Client: The target is a DUF4760 domain-containing protein from Burkholderiaceae.

Target sequence: MACELQSGWTTVIQASAAALSPIIAIAAGWIAWQQVRINRNKLKLDRFDKRFTVHEAAMTFVAKVATRGNVDTAEMNEFIAKTRGTRFLLSKEIADYLDEIYRNAGRLRSVSISMEALTLSDEVRQKFSDKWLELNEWFQKQLDVIPEKFSPFLSIDDM

Starting minibinder: SLREILREILYNYFRNKYEDFPDPENLYSAIEEDAEEMYDLFSAVLGDEFPITKEEFREIFEEVLEEFKEAIERQ

In silico complex, binder last:
Amino acid sequence: MACELQSGWTTVIQASAAALSPIIAIAAGWIAWQQVRINRNKLKLDRFDKRFTVHEAAMTFVAKVATRGNVDTAEMNEFIAKTRGTRFLLSKEIADYLDEIYRNAGRLRSVSISMEALTLSDEVRQKFSDKWLELNEWFQKQLDVIPEKFSPFLSIDDM
Amino acid sequence: SLREILREILYNYFRNKYEDFPDPENLYSAIEEDAEEMYDLFSAVLGDEFPITKEEFREIFEEVLEEFKEAIERQ
């Protein structure tokens, strides 16, 4: 009598536990699948965010230079700091272009310093002024060039 | 003269870099690395009126750099 009562009760408990096991496995599988999906999307967004950060650093730097017609060392260092660490995410073409931006900023700074010299003749001053204008115009044009060069690397499916 | 103009420009450039450069240990090596780019820039800007060879420019560059170093040491 007591053995059969415990056996009947044990069977109900075992059957209930057995029914819960597939349900738990399905929920765990669904949760794991959701984690994989979330992690995949996060990686995609992280790579886009890093590439977009380089694009924004270049736009910000060029806009400052084009607006002021000069540049200081701190701004050039900030540009390098924001763009150099993630160059491996970019093509060689874009990396070379960022180097060209940096070189032309250095040239603009050198020309600006040269124009401050007290011993300049009017003729030499004019030549440096013409170079300054050339470099400034180049920087203004880059506001259109940067988006074009980066657009292949800022595409994230159906944006 | 052009030589005197260059000496003033170079001295101003070194002073400007000295004031702004974030890594003092590497300052003079960074200045030395700039010499060729500066020659190319001045040659492009001044064109036919830049009768100074690369070797002559380097001599002027080093002379002014030594004058600058001495001026800094006196402070």
């Amino acid at each position: 009598m007591a053995c059969e009562l415990q056996s009947g009760w044990t069977t109900v408990i075992q059957a209930s536990a057995a029914a819960l096991s597939p349900i738990i496995a399905i929920a765990a599988g669904w949760i794991a699948w959701q984690q994989v999906r979330i992690n995949r999307n996060k990686l995609k967004l992280d790579r886009f965010d890093k590439r977009f950060t380089v694009h924004e650093a270049a736009m910000t730097f060029v806009a400052k230079v084009a607006t002021r017609g000069n540049v200081d060392t701190a701004e050039m260092n900030e540009f390098i700091a924001k763009t150099r660490g993630t160059r491996f995410l970019l093509s060689k073409e874009i990396a070379d272009y960022l180097d060209e931006i940096y070189r032309n900023a250095g040239r603009l700074r050198s020309v600006s310093i040269s124009m401050e010299a007290l011993t300049l003749s009017d003729e030499v001053r004019q030549k440096f002024s013409d170079k300054w204008l050339e470099l400034n115009e180049w920087f203004q044009k880059q506001l259109d060039v940067i988006p074009e060069k980066f657009s292949p690397f800022l595409s994230i499916d159906d944006m | 003269s052009l030589r005197e103009i260059l000496r003033e420009i170079l001295y101003n450039y070194f002073r400007n870099k000295y004031e702004d450069f974030p890594d003092p240990e590497n300052l003079y090596s960074a200045i030395e690395e700039d010499a060729e780019e500066m020659y190319d820039l001045f040659s492009a800007v001044l064109g036919d009126e830049f009768p100074i060879t690369k070797e002559e420019f380097r001599e002027i560059f080093e002379e002014v750099l030594e004058e600058f170093k001495e001026a800094i040491e006196r402070q």

Consultant: All structures and binding effects here are computed predictions, not laboratory measurements.

Client: What does the first trial, A44D in the binder's second helix, do?

Consultant: Computed binding goes up, making this variant the incumbent. Ala44 has no steady target contact, whereas Asp44 forms salt bridges with the target's Arg107 and Lys131, and binder Glu37 gains contact with target Arg103. A carboxylate appears to suit this positively charged patch.

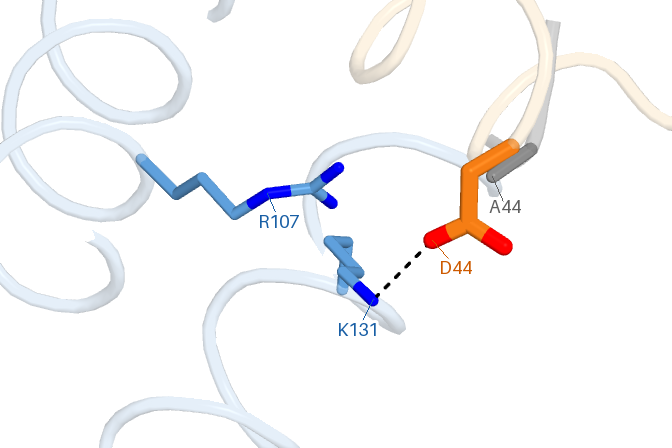
A44D beside target Arg107 and Lys131, with the old side chain gray, the new one orange and target residues blue. Here and below, any dashes link polar atoms that lie close in one sampled model; the description keeps to bonds found in a majority of the models.

Client: What about Y13W and N16S in the first helix, with L41Q in the second?

Consultant: The combination underperforms in silico and is dropped. Trp13 adds target Arg109 and Ser110 to Tyr13's contact with Ile113, while Ser16 trades Ile113 for a hydrogen bond to Arg109. Gln41 hydrogen-bonds to target Ser110 and the Arg107 backbone but loses leucine's packing against Val111 and Lys131. Binder Glu37 and Asp44 also lose their bridges to Arg107, so the losses may outweigh the gains.

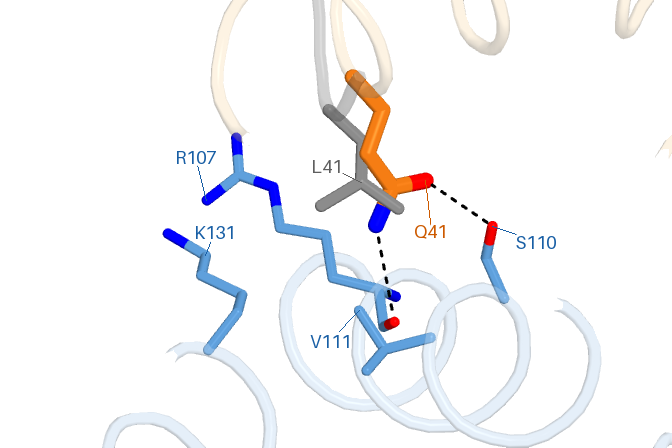
L41Q among target Arg107, Ser110, Val111 and Lys131.

Client: And L41F, D44E and V45A, all in the second helix?

Consultant: They are predicted to bind far worse, so the incumbent stays. The variant cannot be placed reliably, leaving its contacts unknown. Enlarging Leu41 beside target Val111, shrinking Val45 against target Phe128 or lengthening the salt-bridging Asp44 could each spoil the fit.

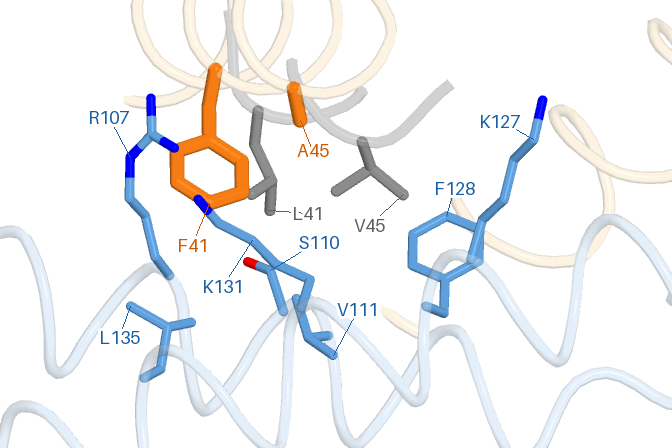
L41F and V45A laid onto the incumbent's pose, near target Arg107, Val111, Phe128 and Lys131.

Client: How do I5V and E8V, early in the first helix, fare?

Consultant: The calculation strongly disfavors them. Binder Ile5 rests against target Thr119, while Glu8 lies along the target's Ala117–Thr119 loop, hydrogen-bonding to the Leu118 and Thr119 backbone and the Thr119 side chain. Both valines only graze the loop, and a valine side chain cannot hydrogen-bond. Binder Asp20 also comes near the like-charged target Asp72.

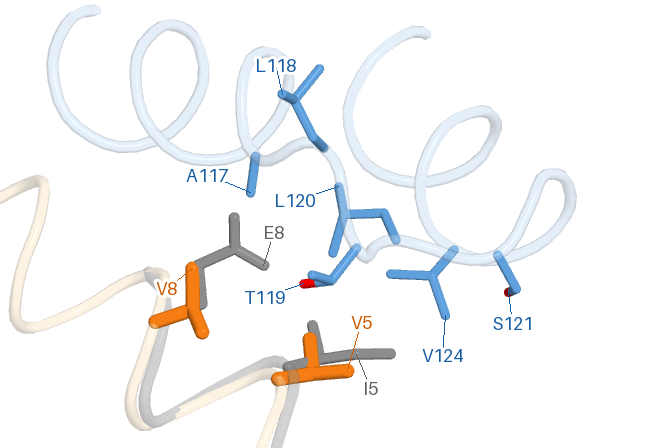
I5V and E8V beside target Ala117, Leu118, Thr119 and Leu120.

Client: What happens with E8Q, plus E37R and V45P in the second helix?

Consultant: Computed binding goes down sharply, with no trustworthy pose to inspect. Plausibly, Arg37 repels Glu37's former target partner Arg107, proline distorts the helix where Val45 meets target Phe128, and Gln8 alters the loop hydrogen bonds. This trial cannot separate those effects.

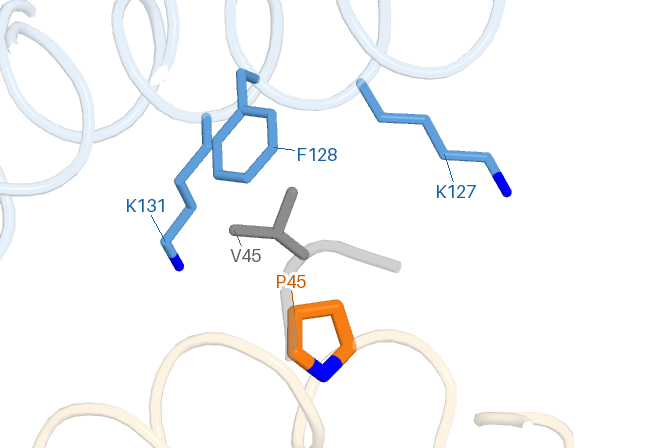
V45P laid onto the incumbent's pose, near target Lys127, Phe128 and Lys131.

Client: What of N16K in the first helix, with D48E in a binder loop?

Consultant: The pair outperforms the incumbent in silico and replaces it. Lys16 keeps asparagine's contact with target Ile113 and adds a salt bridge to Glu116. Binder Asp20 gains a hydrogen bond to the target's Thr73 backbone, and binder Leu46 meets target Val124. Position 48 has no steady contact either way, so Lys16 seems the likelier contributor, though it is not isolated.

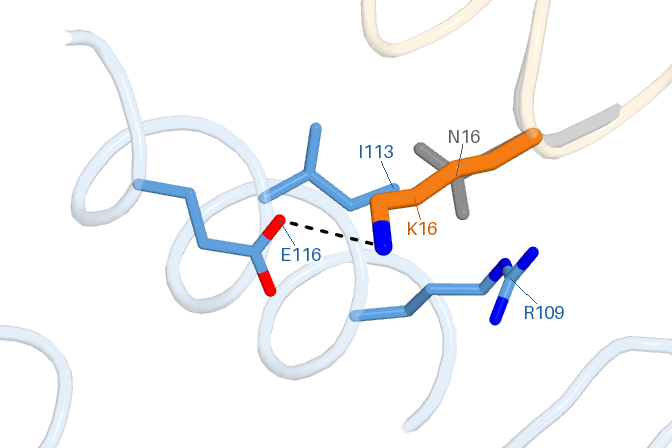
N16K near target Arg109, Ile113 and Glu116.

Client: And E8D with D40Y, one in each of those helices?

Consultant: That variant is predicted to bind more weakly and is set aside. Asp8 still hydrogen-bonds to target Leu118 and Thr119 but loses the Thr119 backbone bond and glutamate's packing, perhaps for lack of reach. Binder Ile5 loses target Leu120. Asp40 only brushes target Arg107, and Tyr40 finds no steady partner.

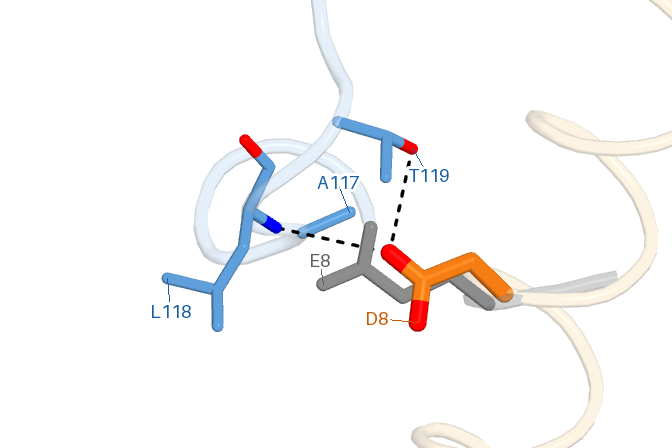
E8D beside target Ala117, Leu118 and Thr119.

Client: How does N12L, midway along the first helix, do?

Consultant: It is predicted to bind more tightly and is carried forward. Asn12 hardly reaches target Ile113 and Ala117, whereas Leu12 settles against Glu116 and Ala117. Leucine probably suits the alanine methyl group and the nonpolar stem of glutamate.

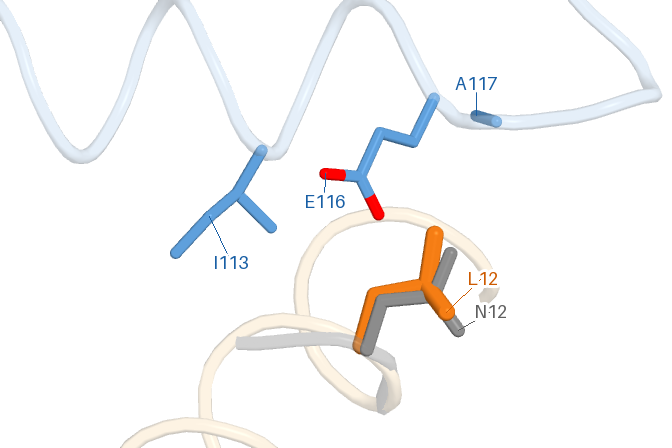
N12L near target Ile113, Glu116 and Ala117.

Client: What does L41Q do alone?

Consultant: It underperforms by a wide margin in silico, so leucine stays. Leu41 sits against target Arg107, Val111 and Lys131, while the glutamine variant yields no dependable pose. Valine and the carbon stems of those basic residues likely form a greasy patch that suits an amide poorly.

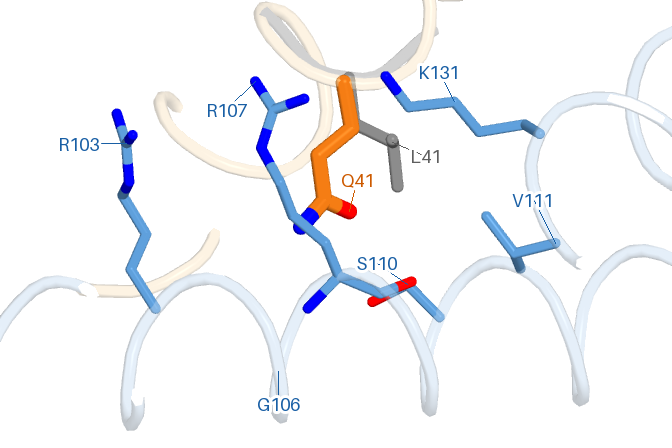
L41Q laid onto the incumbent's pose, near target Arg107, Ser110, Val111 and Lys131.

Client: And E8G by itself?

Consultant: Computed binding goes down, and Glu8 is retained. Glycine loses the hydrogen bonds to target Leu118 and Thr119 and scarcely meets the loop. Binder Ile5 gains a backbone hydrogen bond to target Thr119 and contact with Val124, and binder Leu12 reaches target Ile113, but these apparently cannot compensate.

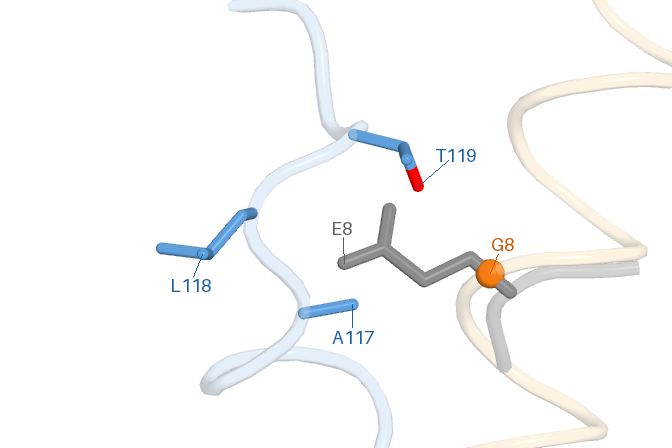
E8G beside target Ala117, Leu118 and Thr119.

Client: What about Y13F and F42M in the helices, with F50Y in the loop?

Consultant: The calculation favors this set, which becomes the incumbent. Phe50 has no steady contact, but Tyr50 hydrogen-bonds to target Glu123 and lies against it, Val124 and Lys127. Phe13 keeps target Ile113 and adds Ser110, while Met42 preserves contact with target Phe128. Binder Glu4 and Ile5 gain target Thr119 and Val124 respectively, though Asp20 loses its bridge to target Arg109. The new hydroxyl may help, but no mutation earns sole credit.

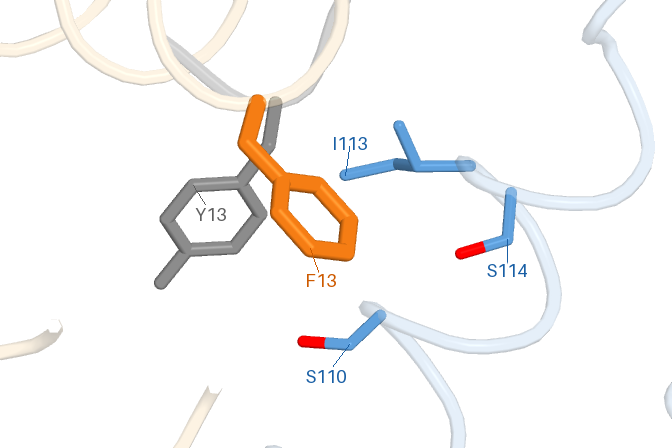
Y13F near target Ser110, Ile113 and Ser114.

Client: How does L12I compare?

Consultant: Computed binding is about the same, so Leu12 stays. Isoleucine keeps target Glu116 and Ala117 and adds Ile113 without evident benefit. Either hydrophobic shape seems adequate.

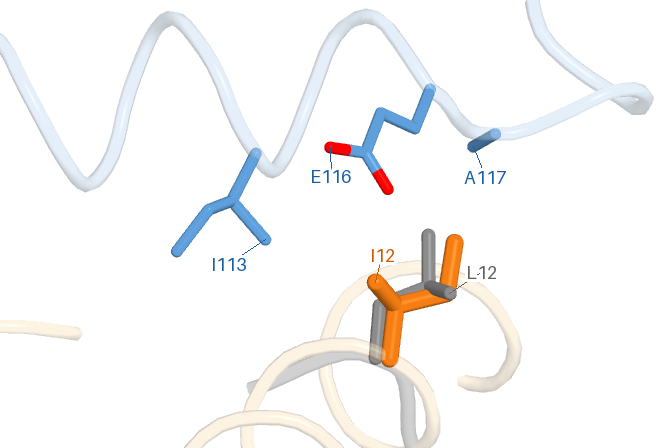
L12I near target Ile113, Glu116 and Ala117.

Client: And E4D, near the binder's N-terminus?

Consultant: It roughly ties in silico, and the incumbent stands. Glu4 leans on target Thr119, which the shorter Asp4 only skims, suggesting that this contact matters little.

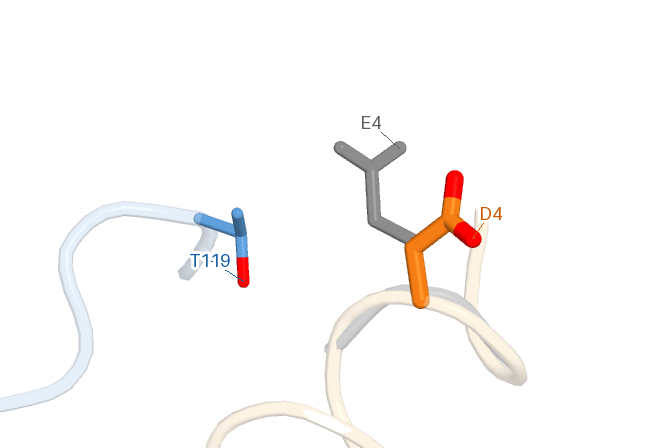
E4D beside target Thr119.

Client: What does the charge reversal K16E do?

Consultant: It is predicted to bind about equally well, and Lys16 remains. Both residues touch target Ile113, while the salt bridge switches from target Glu116 to Arg109. With both charges nearby, either sign can apparently find a partner.

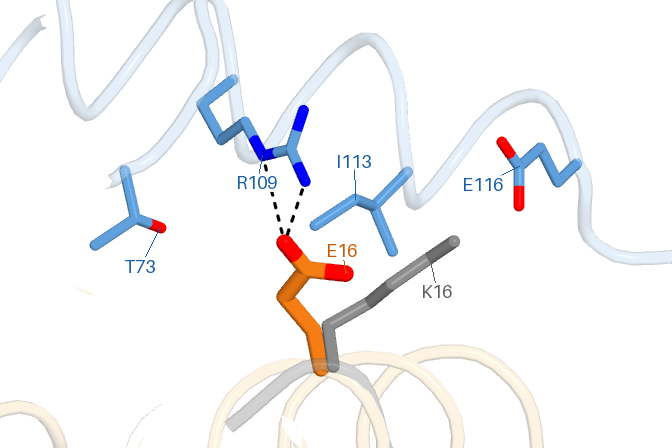
K16E among target Thr73, Arg109, Ile113 and Glu116.

Client: What about I9Q, L12N and D20Y along the first helix?

Consultant: They are heavily disfavored by the calculation and discarded. No reliable pose emerges, so the cause is uncertain. Polar amides replace Ile9, which meets target Ser114 and Phe128, and Leu12, which meets target Glu116 and Ala117. Tyr20 may also forfeit aspartate's hydrogen bond to target Thr73.

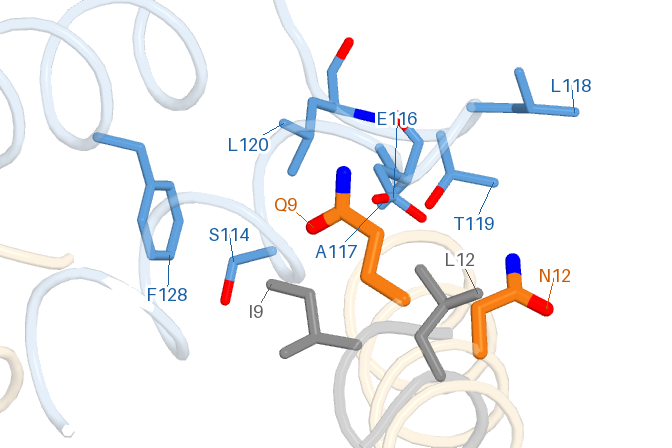
I9Q and L12N laid onto the incumbent's pose, near target Ser114, Glu116, Ala117 and Phe128.

Client: And E4Y, E8V and F13Y in the same helix?

Consultant: This variant is predicted to bind much more weakly. Tyr4 keeps target Thr119, but Val8 loses the loop hydrogen bonds and Tyr13 loses target Ser110. Binder Ile5 parts from target Thr119 and Leu120, and Leu41 trades target Ser110 for Lys131. Losing Glu8 probably contributes, since every variant replacing it underperforms.

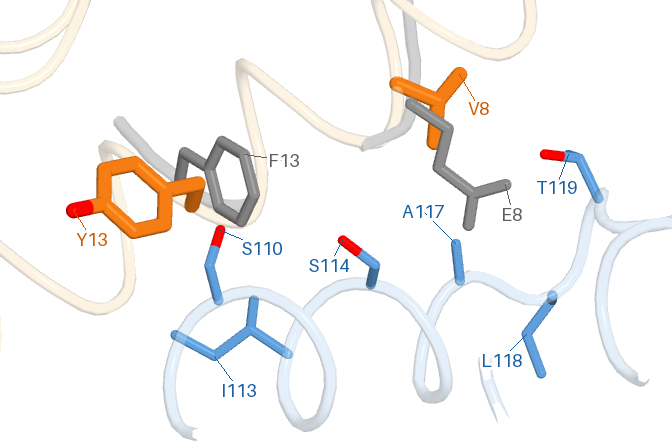
E8V and F13Y near target Ser110, Ile113, Leu118 and Thr119.

Client: Which design is best overall?

Consultant: The incumbent carrying N12L, Y13F, N16K, F42M, A44D, D48E and F50Y. It is predicted to bind far better than the start, with a confidently modelled interface.

Its sequence: SLREILREILYLFFRKKYEDFPDPENLYSAIEEDAEEMYDLMSDVLGEEYPITKEEFREIFEEVLEEFKEAIERQ

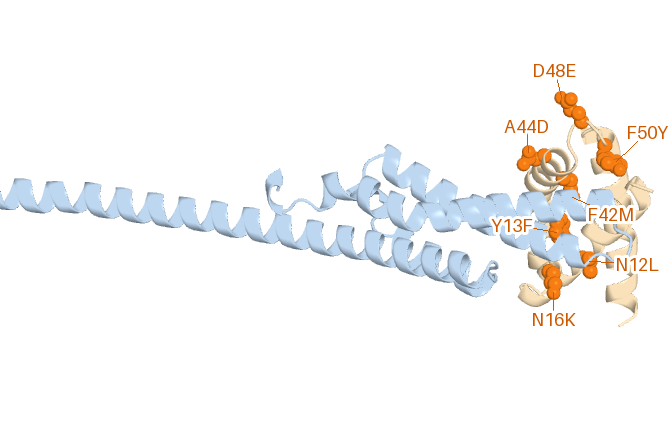
The final complex, with the target pale blue, the binder pale orange and side chains that differ from the start as orange spheres.

Client: What does this target want from a binder?

Consultant: Single mutations give the clearest guidance. The predictions favor Glu8 to hydrogen-bond with the target's Leu118–Thr119 loop, leucine or isoleucine at 12 against target Ala117, Leu41 against target Val111, and Asp44 between target Arg107 and Lys131.

With less direct support, they favor nonpolar Ile9, Met42 and Val45 around target Phe128, Ile5 by the target loop, Phe13 on target Ile113, acidic Glu37 near target Arg103 and Arg107, and Tyr50 reaching target Glu123. Position 16 accepts lysine or glutamate, and position 4 either acid.

The calculation disfavors replacing Glu8 or putting glutamine at 41. Combined mutations also suggest avoiding a polar residue at 9, arginine at 37, and alanine or proline at 45.